Biochemist: The target is small ribosomal subunit protein bS20 from Synechococcus sp.: MANNKSSKKRVEIGERNRLQNKAYKSALRTLMKRCFTACSAYIEAPGDEAKTTLTTSLNAAFSKIDKAVKRGVMHRNAGAHQKSRLSIAVKRAIEPSVS

The starting antibody Fv, with heavy (H:) and light (L:) chains each numbered sequentially, is: VH: EVQLQESGPSLVKPSQTLSLTCSVTGDSVYYGLWSWIRKFPGNKLEYMGYIMMMDKISYHPSLKSRISITRDTSKNQYYLQLNSVTTEDTATYYCASTLTEVWGAGTTVTVSS VL: DIVLTQSPATLSVTPGDSVSLSCRASQSVSNYLHWYQQKSHESPRLLIKYASTLVSGIPSRFSGSGSGTDFTLSINSVETEDFGMYFCQQNRNSLRTFGGGTKLEIK

Structure prediction before any mutation:
Amino acid sequence: MANNKSSKKRVEIGERNRLQNKAYKSALRTLMKRCFTACSAYIEAPGDEAKTTLTTSLNAAFSKIDKAVKRGVMHRNAGAHQKSRLSIAVKRAIEPSVS
Amino acid sequence: EVQLQESGPSLVKPSQTLSLTCSVTGDSVYYGLWSWIRKFPGNKLEYMGYIMMMDKISYHPSLKSRISITRDTSKNQYYLQLNSVTTEDTATYYCASTLTEVWGAGTTVTVSS
Amino acid sequence: DIVLTQSPATLSVTPGDSVSLSCRASQSVSNYLHWYQQKSHESPRLLIKYASTLVSGIPSRFSGSGSGTDFTLSINSVETEDFGMYFCQQNRNSLRTFGGGTKLEIK
């Protein structure tokens, strides 16, 4: 029978992990939206400042995805999928497709 | 390879709504910017407007009260709706990709009684 | 609005001539200016992007130059398939615009 102190510790750790994971997912959602918004802003009005905002937001979202995967909040394959979405959006904004 | 194709009526009566579809293959309409452009008799081009990610839109000011551009990512299509047309809306209508580097074949629409 | 003024409106030449087509912007567009060719009964075709970058598959006799407000499309030794309309287009801001066009026709 697990002692009462050990059982209480596990409950506290579980709740802390749940709140941290929720915060991580919310922050990632915000960073991804910021990156997509920066892509749209660049397409509408190209320029060095808009490009810097776009690349900065991409890097922030990539960093957050990497940390989420490292901490186990996100599976490696899901992280790669989200990075692919961001990369496609940035490529379409900066170097649109030609045929 | 990216391909765009316009479809819709070739004849529309004055005061009606012109509705066109652009079908896209080889790229997703979710990303980037997708535009409608028209060429009037006399070889003048007008950039009508576009739709981009997060449903952000921009319309030519002269058309803003009458134009709507929407998309359906599940069908990989985007649409032009132009209300209250007049004979001055007679033109060849093109859909085009982000930098207008890939164009559809164009569809000629005549507005006549 | 950024107004693009193309000149001349019509240019009559003999195959083999070299020509230059002008596009002038009412305010700076940096290098966000593109050149298109449209032959009769065809869709426009992108020739030059970002003022001077030749698009893959376009013949090397086409070239572009300029920045800011003054831009030139050059055709070295015009060929019979080059006759048609030429347009410039800018994407410096969200209200994108075309020039009025230059018609290149056989003399």

Structural biologist: Every structure and outcome here is a computed prediction, not a laboratory measurement.

Biochemist: What happens with histidine in place of H:Thr98 and alanine in place of H:Glu101?

Structural biologist: Computed binding goes up, and this mutant becomes the incumbent. In CDR-H3, threonine rests against target Pro96, while the larger histidine also reaches Ile43 and hydrogen-bonds to the Ala93 backbone. Alanine gives up glutamate's bond to the target's Ser97 backbone. Histidine's reach plausibly outweighs that loss, though the substitutions come together.

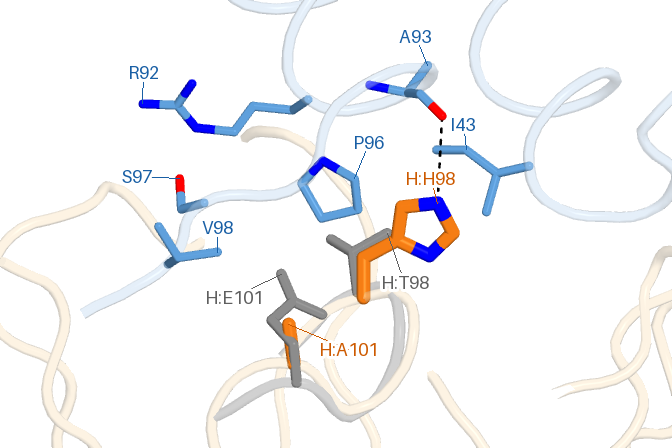
H:His98 and H:Ala101 near target Ile43, Ala93, Pro96 and Ser97, with old side chains gray, new ones orange and target residues blue. Each close-up shows one of several predicted models, with close polar atoms joined by dashes; only those that persist from model to model count as bonds in the text.

Biochemist: And leucine in place of H:Gly32, tyrosine in place of H:Leu33 and histidine in place of L:Arg92?

Structural biologist: Predicted binding is essentially unchanged, so the incumbent stays. In CDR-H1, the leucine meets target Arg92 and Ala93, and the tyrosine keeps the Ile43 contact. However, H:Tyr31 loses target Ile88 and Ala89, and the histidine lacks arginine's bond to the Pro46 backbone. Gains and losses may cancel.

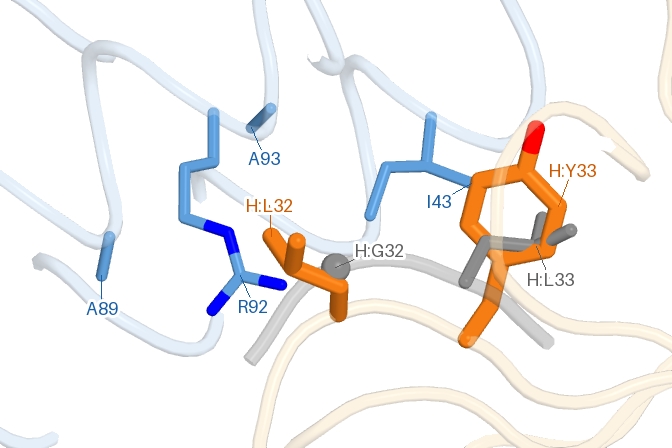
H:Leu32 and H:Tyr33 with target Ile43, Arg92 and Ala93.

Biochemist: What about phenylalanine in place of H:Tyr31 and methionine in place of L:Tyr32?

Structural biologist: The pair is predicted to be tolerated, without displacing the incumbent. Phenylalanine covers the same stretch of target helix, around Ile88, Ala89 and Arg92, suggesting that the hydroxyl is dispensable. In CDR-L1, methionine retains target Pro46 but loses the bond to the Gly47 backbone.

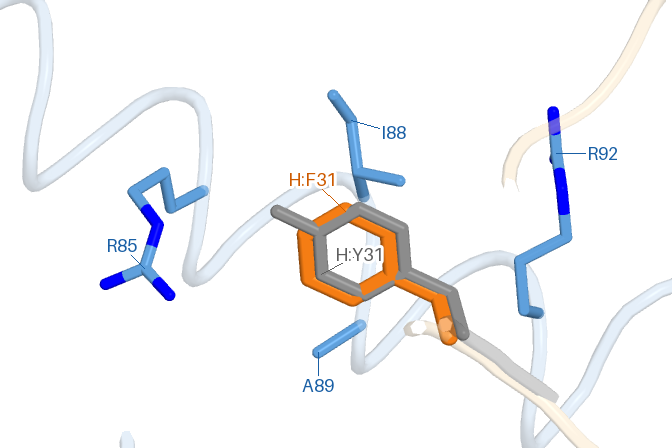
H:Phe31 with target Arg85, Ile88, Ala89 and Arg92.

Biochemist: How about valine in place of H:His98 and serine in place of L:Arg96?

Structural biologist: Computed binding drops sharply. Both original residues engage target Ile43, histidine by packing and arginine by a hydrogen bond to its backbone. Shorter side chains may fall short of it, but the mutant has no reliable modelled arrangement to inspect.

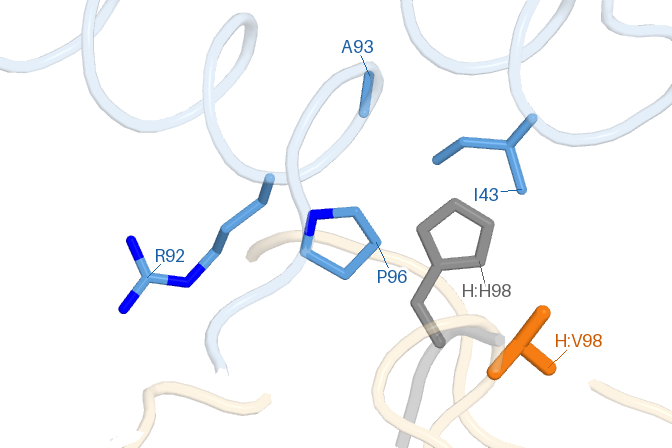
The valine substitution at H:98, with target Ile43, Ala93 and Pro96.

Biochemist: Take glutamine in place of H:His98 and glutamate in place of H:Ala101.

Structural biologist: That mutant is predicted to bind more weakly. Glutamine only grazes target Pro96 and loses Ile43 and Ala93. The restored glutamate contacts target Val98 without regaining its Ser97 bond. A flexible amide seems a poor stand-in for the ring.

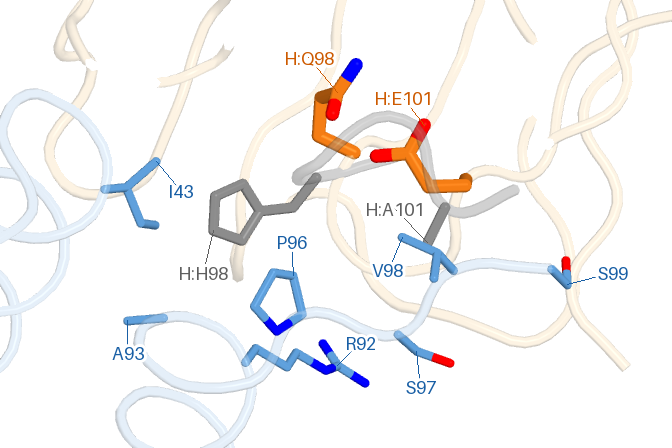
H:Gln98 and H:Glu101 with target Ile43, Ala93, Pro96 and Val98.

Biochemist: What follows from leucine in place of H:Met52 and lysine in place of L:Ser94?

Structural biologist: Predicted binding is improved, making this the incumbent. In CDR-H2, leucine lies against target Ser40, Ile43 and Glu44, just as methionine does. In CDR-L3, lysine keeps serine's packing and backbone-to-backbone bond with Glu44. Unchanged contacts don't explain the gain, although positive charge near that glutamate could help.

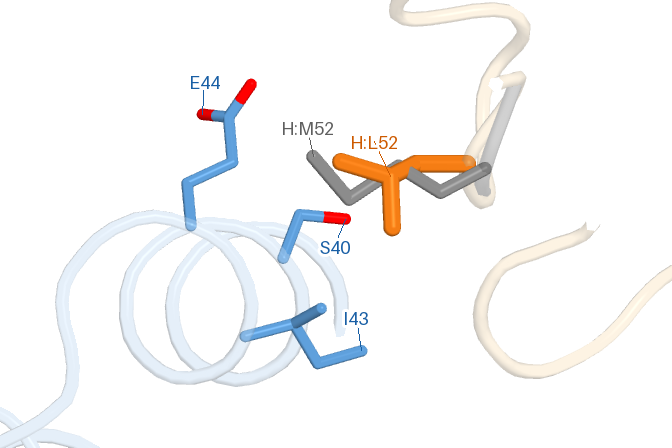
H:Leu52 with target Ser40, Ile43 and Glu44.

Biochemist: Consider glutamine in place of H:Asp27, leucine in place of H:Gly32 and lysine in place of L:Arg92.

Structural biologist: Together they are computed to be unfavorable. Neutral glutamine still touches target Arg92 but forfeits aspartate's salt bridge to it and hydrogen bond to Ser97. Leucine adds packing, yet neighboring H:Tyr30 and H:Tyr31 let go of target Arg85. The lysine, like the arginine here, makes little contact.

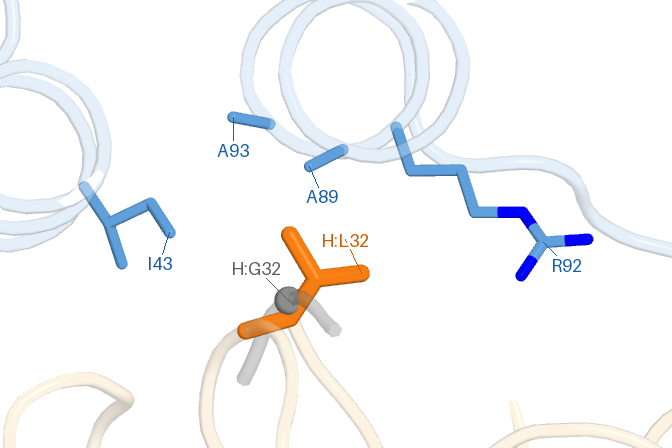
H:Leu32 with target Ile43, Ala89, Arg92 and Ala93.

Biochemist: And methionine in place of H:Leu52, with serine in place of H:His98?

Structural biologist: Predicted binding is greatly reduced. Methionine preserves leucine's contacts. Serine forms a backbone bond with target Val98 but abandons Ile43 and Pro96, and CDR-H1 loses contacts too. The missing ring is the likelier cause, though the reversion may contribute.

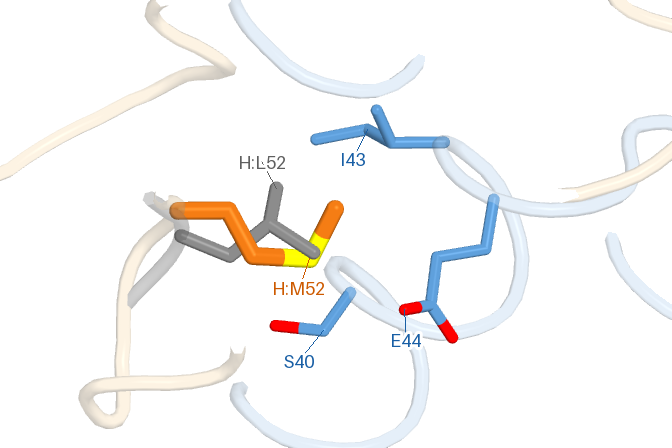
H:Met52 with target Ser40, Ile43 and Glu44.

Biochemist: What of leucine in place of H:Gly32 and arginine in place of L:Tyr50?

Structural biologist: Computed binding goes down. The CDR-L2 tyrosine hardly reaches the target, whereas arginine forms a salt bridge with its Glu95, and leucine fills space beside Ile43, Arg92 and Ala93. But H:Tyr31 sheds contact, as in every mutant with this leucine, so bulk at H:32 may nudge the loop aside.

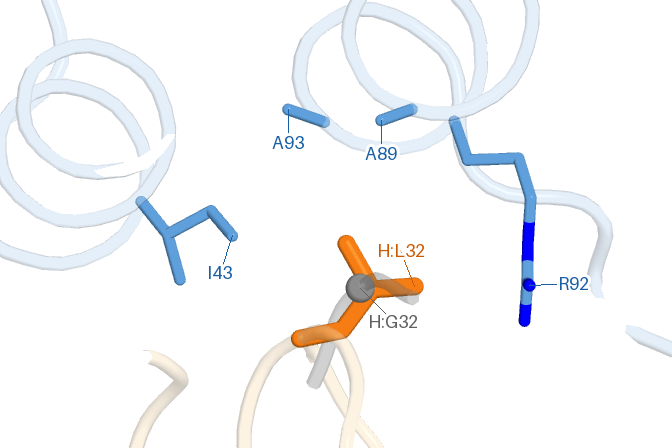
H:Leu32 beside target Ile43, Arg92 and Ala93.

Biochemist: How do leucine in place of H:Tyr50 and asparagine in place of L:Lys94 fare?

Structural biologist: They are predicted to be highly damaging. The CDR-H2 tyrosine both touches and hydrogen-bonds to target Glu44, and leucine does neither. Asparagine keeps the backbone bond to Glu44 but removes a positive charge. H:Asp27 also loses its salt bridge, so the disturbance seems to spread.

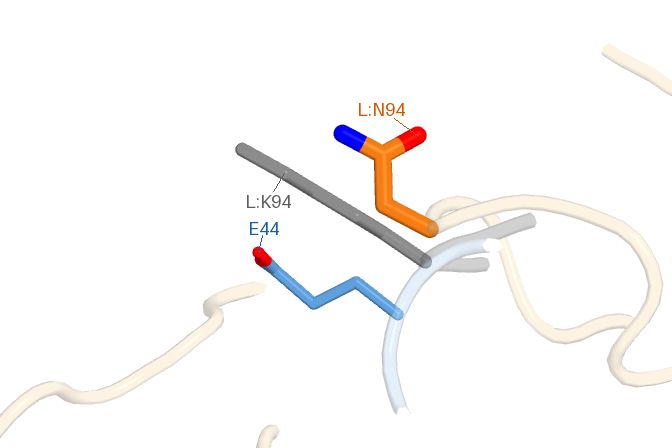
L:Asn94 with target Glu44.

Biochemist: Suppose we have methionine in place of H:Leu52, threonine in place of H:His98 and serine in place of L:Lys94.

Structural biologist: This mutant is predicted to bind far more weakly. Methionine and serine retain their positions' contacts, but threonine misses target Ile43 and Pro96 and merely brushes Arg92. Only that threonine distinguishes it from the previous incumbent, which supports a role for histidine's reach.

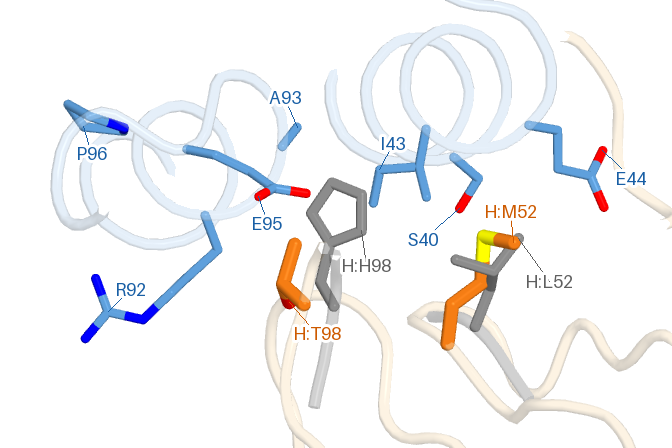
H:Met52 and H:Thr98 with target Ser40, Ile43, Glu44, Arg92 and Pro96.

Biochemist: What about aspartate in place of H:Leu52 and histidine in place of L:Arg96?

Structural biologist: Computed binding falls steeply. Aspartate hydrogen-bonds to target Ser40 but replaces nonpolar packing with a negative charge beside Glu44, and the salt bridge from H:Lys56 to Glu44 disappears. Histidine loses arginine's bond to the target's Ile43 backbone. Repulsion and that lost anchor could both matter.

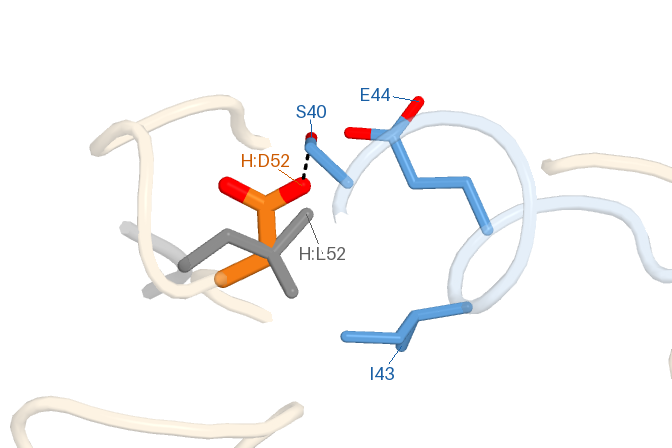
H:Asp52 with target Ser40, Ile43 and Glu44.

Biochemist: And glutamate in place of H:Tyr31, with methionine in place of L:Tyr32?

Structural biologist: The combination is computed to be strongly unfavorable. Glutamate gains a salt bridge with target Arg92 but surrenders the ring's broad contact with Arg85, Ile88 and Ala89. Methionine again loses the bond to target Gly47, but it is tolerated alongside H:Phe31, so suspicion falls on the glutamate.

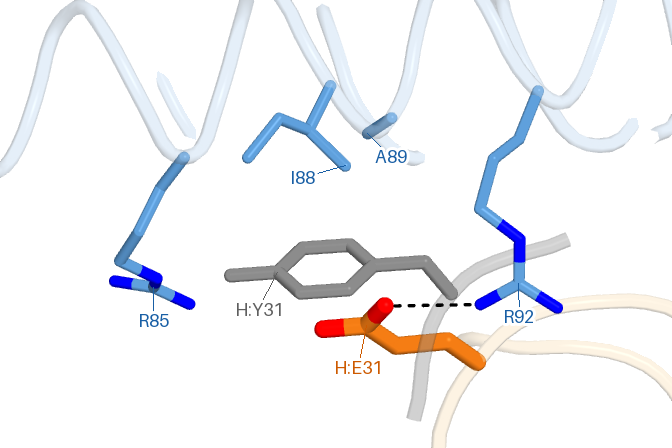
H:Glu31 with target Arg85, Ile88, Ala89 and Arg92.

Biochemist: Take methionine in place of H:Tyr31, phenylalanine in place of H:Leu52 and phenylalanine in place of L:Tyr32.

Structural biologist: Predicted binding is much reduced. No dependable model of the complex emerges, so the new contacts are unknown. H:31 loses its ring, H:52 may be too bulky against target Ser40 and Ile43, and L:32 loses its hydroxyl. Their effects can't be separated.

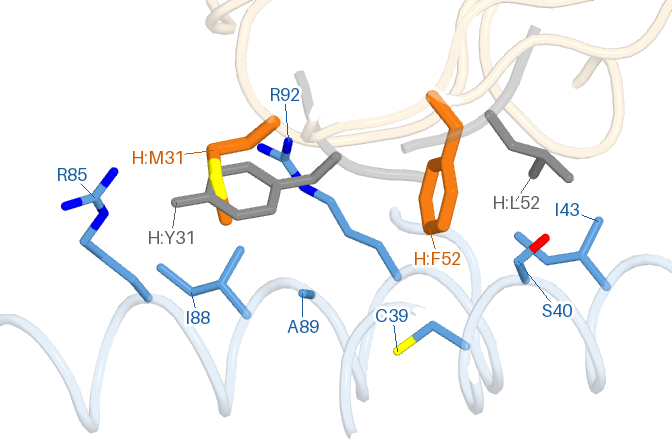
The methionine and phenylalanine substitutions at H:31 and H:52, with target Ser40, Ile43, Ile88 and Arg92.

Biochemist: What happens with glutamine in place of H:Leu33 and leucines in place of H:Met53 and H:Met54?

Structural biologist: The set is predicted to be advantageous and becomes the incumbent. Glutamine still meets target Ile43. Both CDR-H2 leucines keep target Phe36, with H:Leu54 retaining Lys33 and H:Leu53 losing Ala89. L:Arg96 adds a bond to the target's Glu44 backbone. Less flexible side chains may suit Phe36, but these small contact changes single out no substitution.

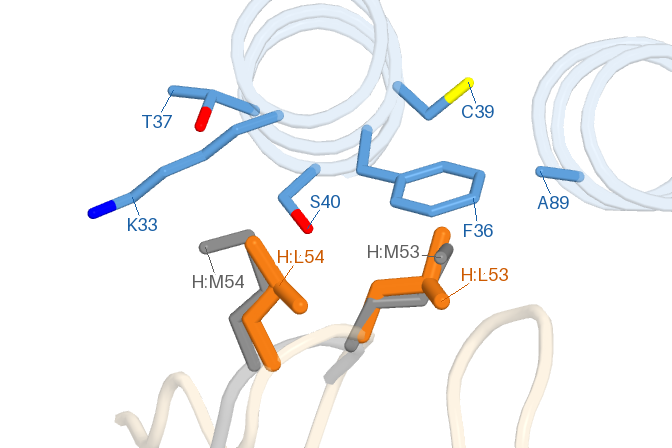
H:Leu53 and H:Leu54 with target Lys33, Phe36 and Ala89.

Biochemist: How about arginine in place of H:Tyr31 and isoleucine in place of H:Leu99?

Structural biologist: Computed binding goes down a long way. Isoleucine keeps leucine's contact with target Pro96. Arginine loses the ring's packing and brings a positive charge close to target Arg92, making it the likelier culprit.

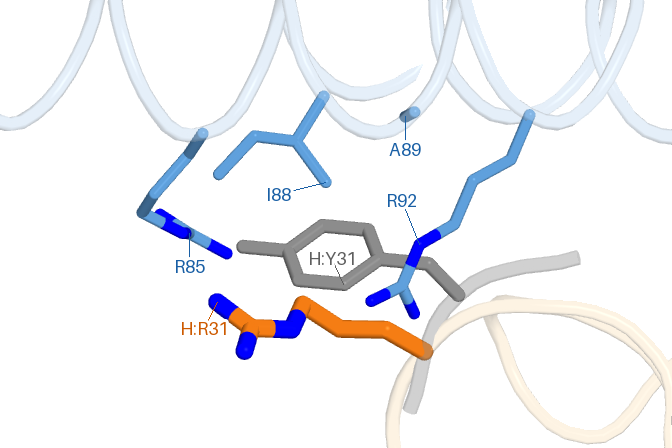
H:Arg31 with target Arg85, Ile88, Ala89 and Arg92.

Biochemist: Which design comes out best overall?

Structural biologist: The one carrying H:Gln33, H:Leu52, H:Leu53, H:Leu54, H:His98, H:Ala101 and L:Lys94. It has a confidently modelled interface and is predicted to bind far more tightly than the start: VH: EVQLQESGPSLVKPSQTLSLTCSVTGDSVYYGQWSWIRKFPGNKLEYMGYILLLDKISYHPSLKSRISITRDTSKNQYYLQLNSVTTEDTATYYCASHLTAVWGAGTTVTVSS VL: DIVLTQSPATLSVTPGDSVSLSCRASQSVSNYLHWYQQKSHESPRLLIKYASTLVSGIPSRFSGSGSGTDFTLSINSVETEDFGMYFCQQNRNKLRTFGGGTKLEIK

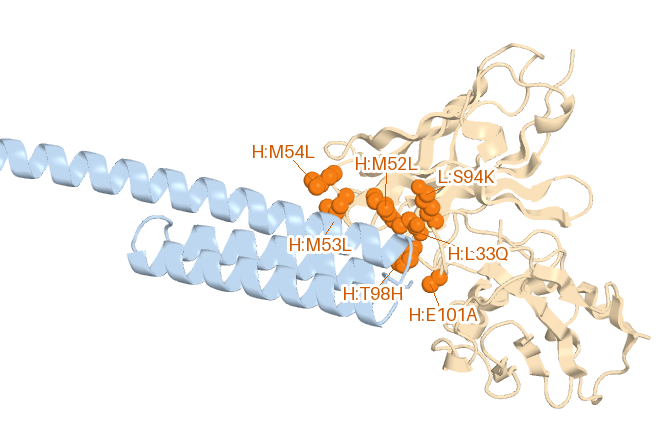
The whole final complex, with the target pale blue, the binder pale orange and side chains that differ from the start as orange spheres.

Biochemist: So what does this target want from a binder?

Structural biologist: The predictions favor an aromatic ring at H:31 along the target's Arg85 to Arg92 helix, with H:Asp27 pairing with Arg92. They favor histidine at H:98, spanning target Ile43 and Pro96, and leucines at H:52 to H:54 against the helix bearing Phe36 and Ser40. Around target Glu44 they favor hydrogen-bond donors and positive charge: H:Tyr50, H:Lys56, L:Lys94 and L:Arg96.

With the caution that these substitutions come in groups, the predictions argue against either charge at H:31, an acid at H:52, smaller or more flexible residues at H:98, and shortening L:Arg96. Leucine at H:32 brings no predicted gain, and a new salt bridge is no reason to give up broad packing.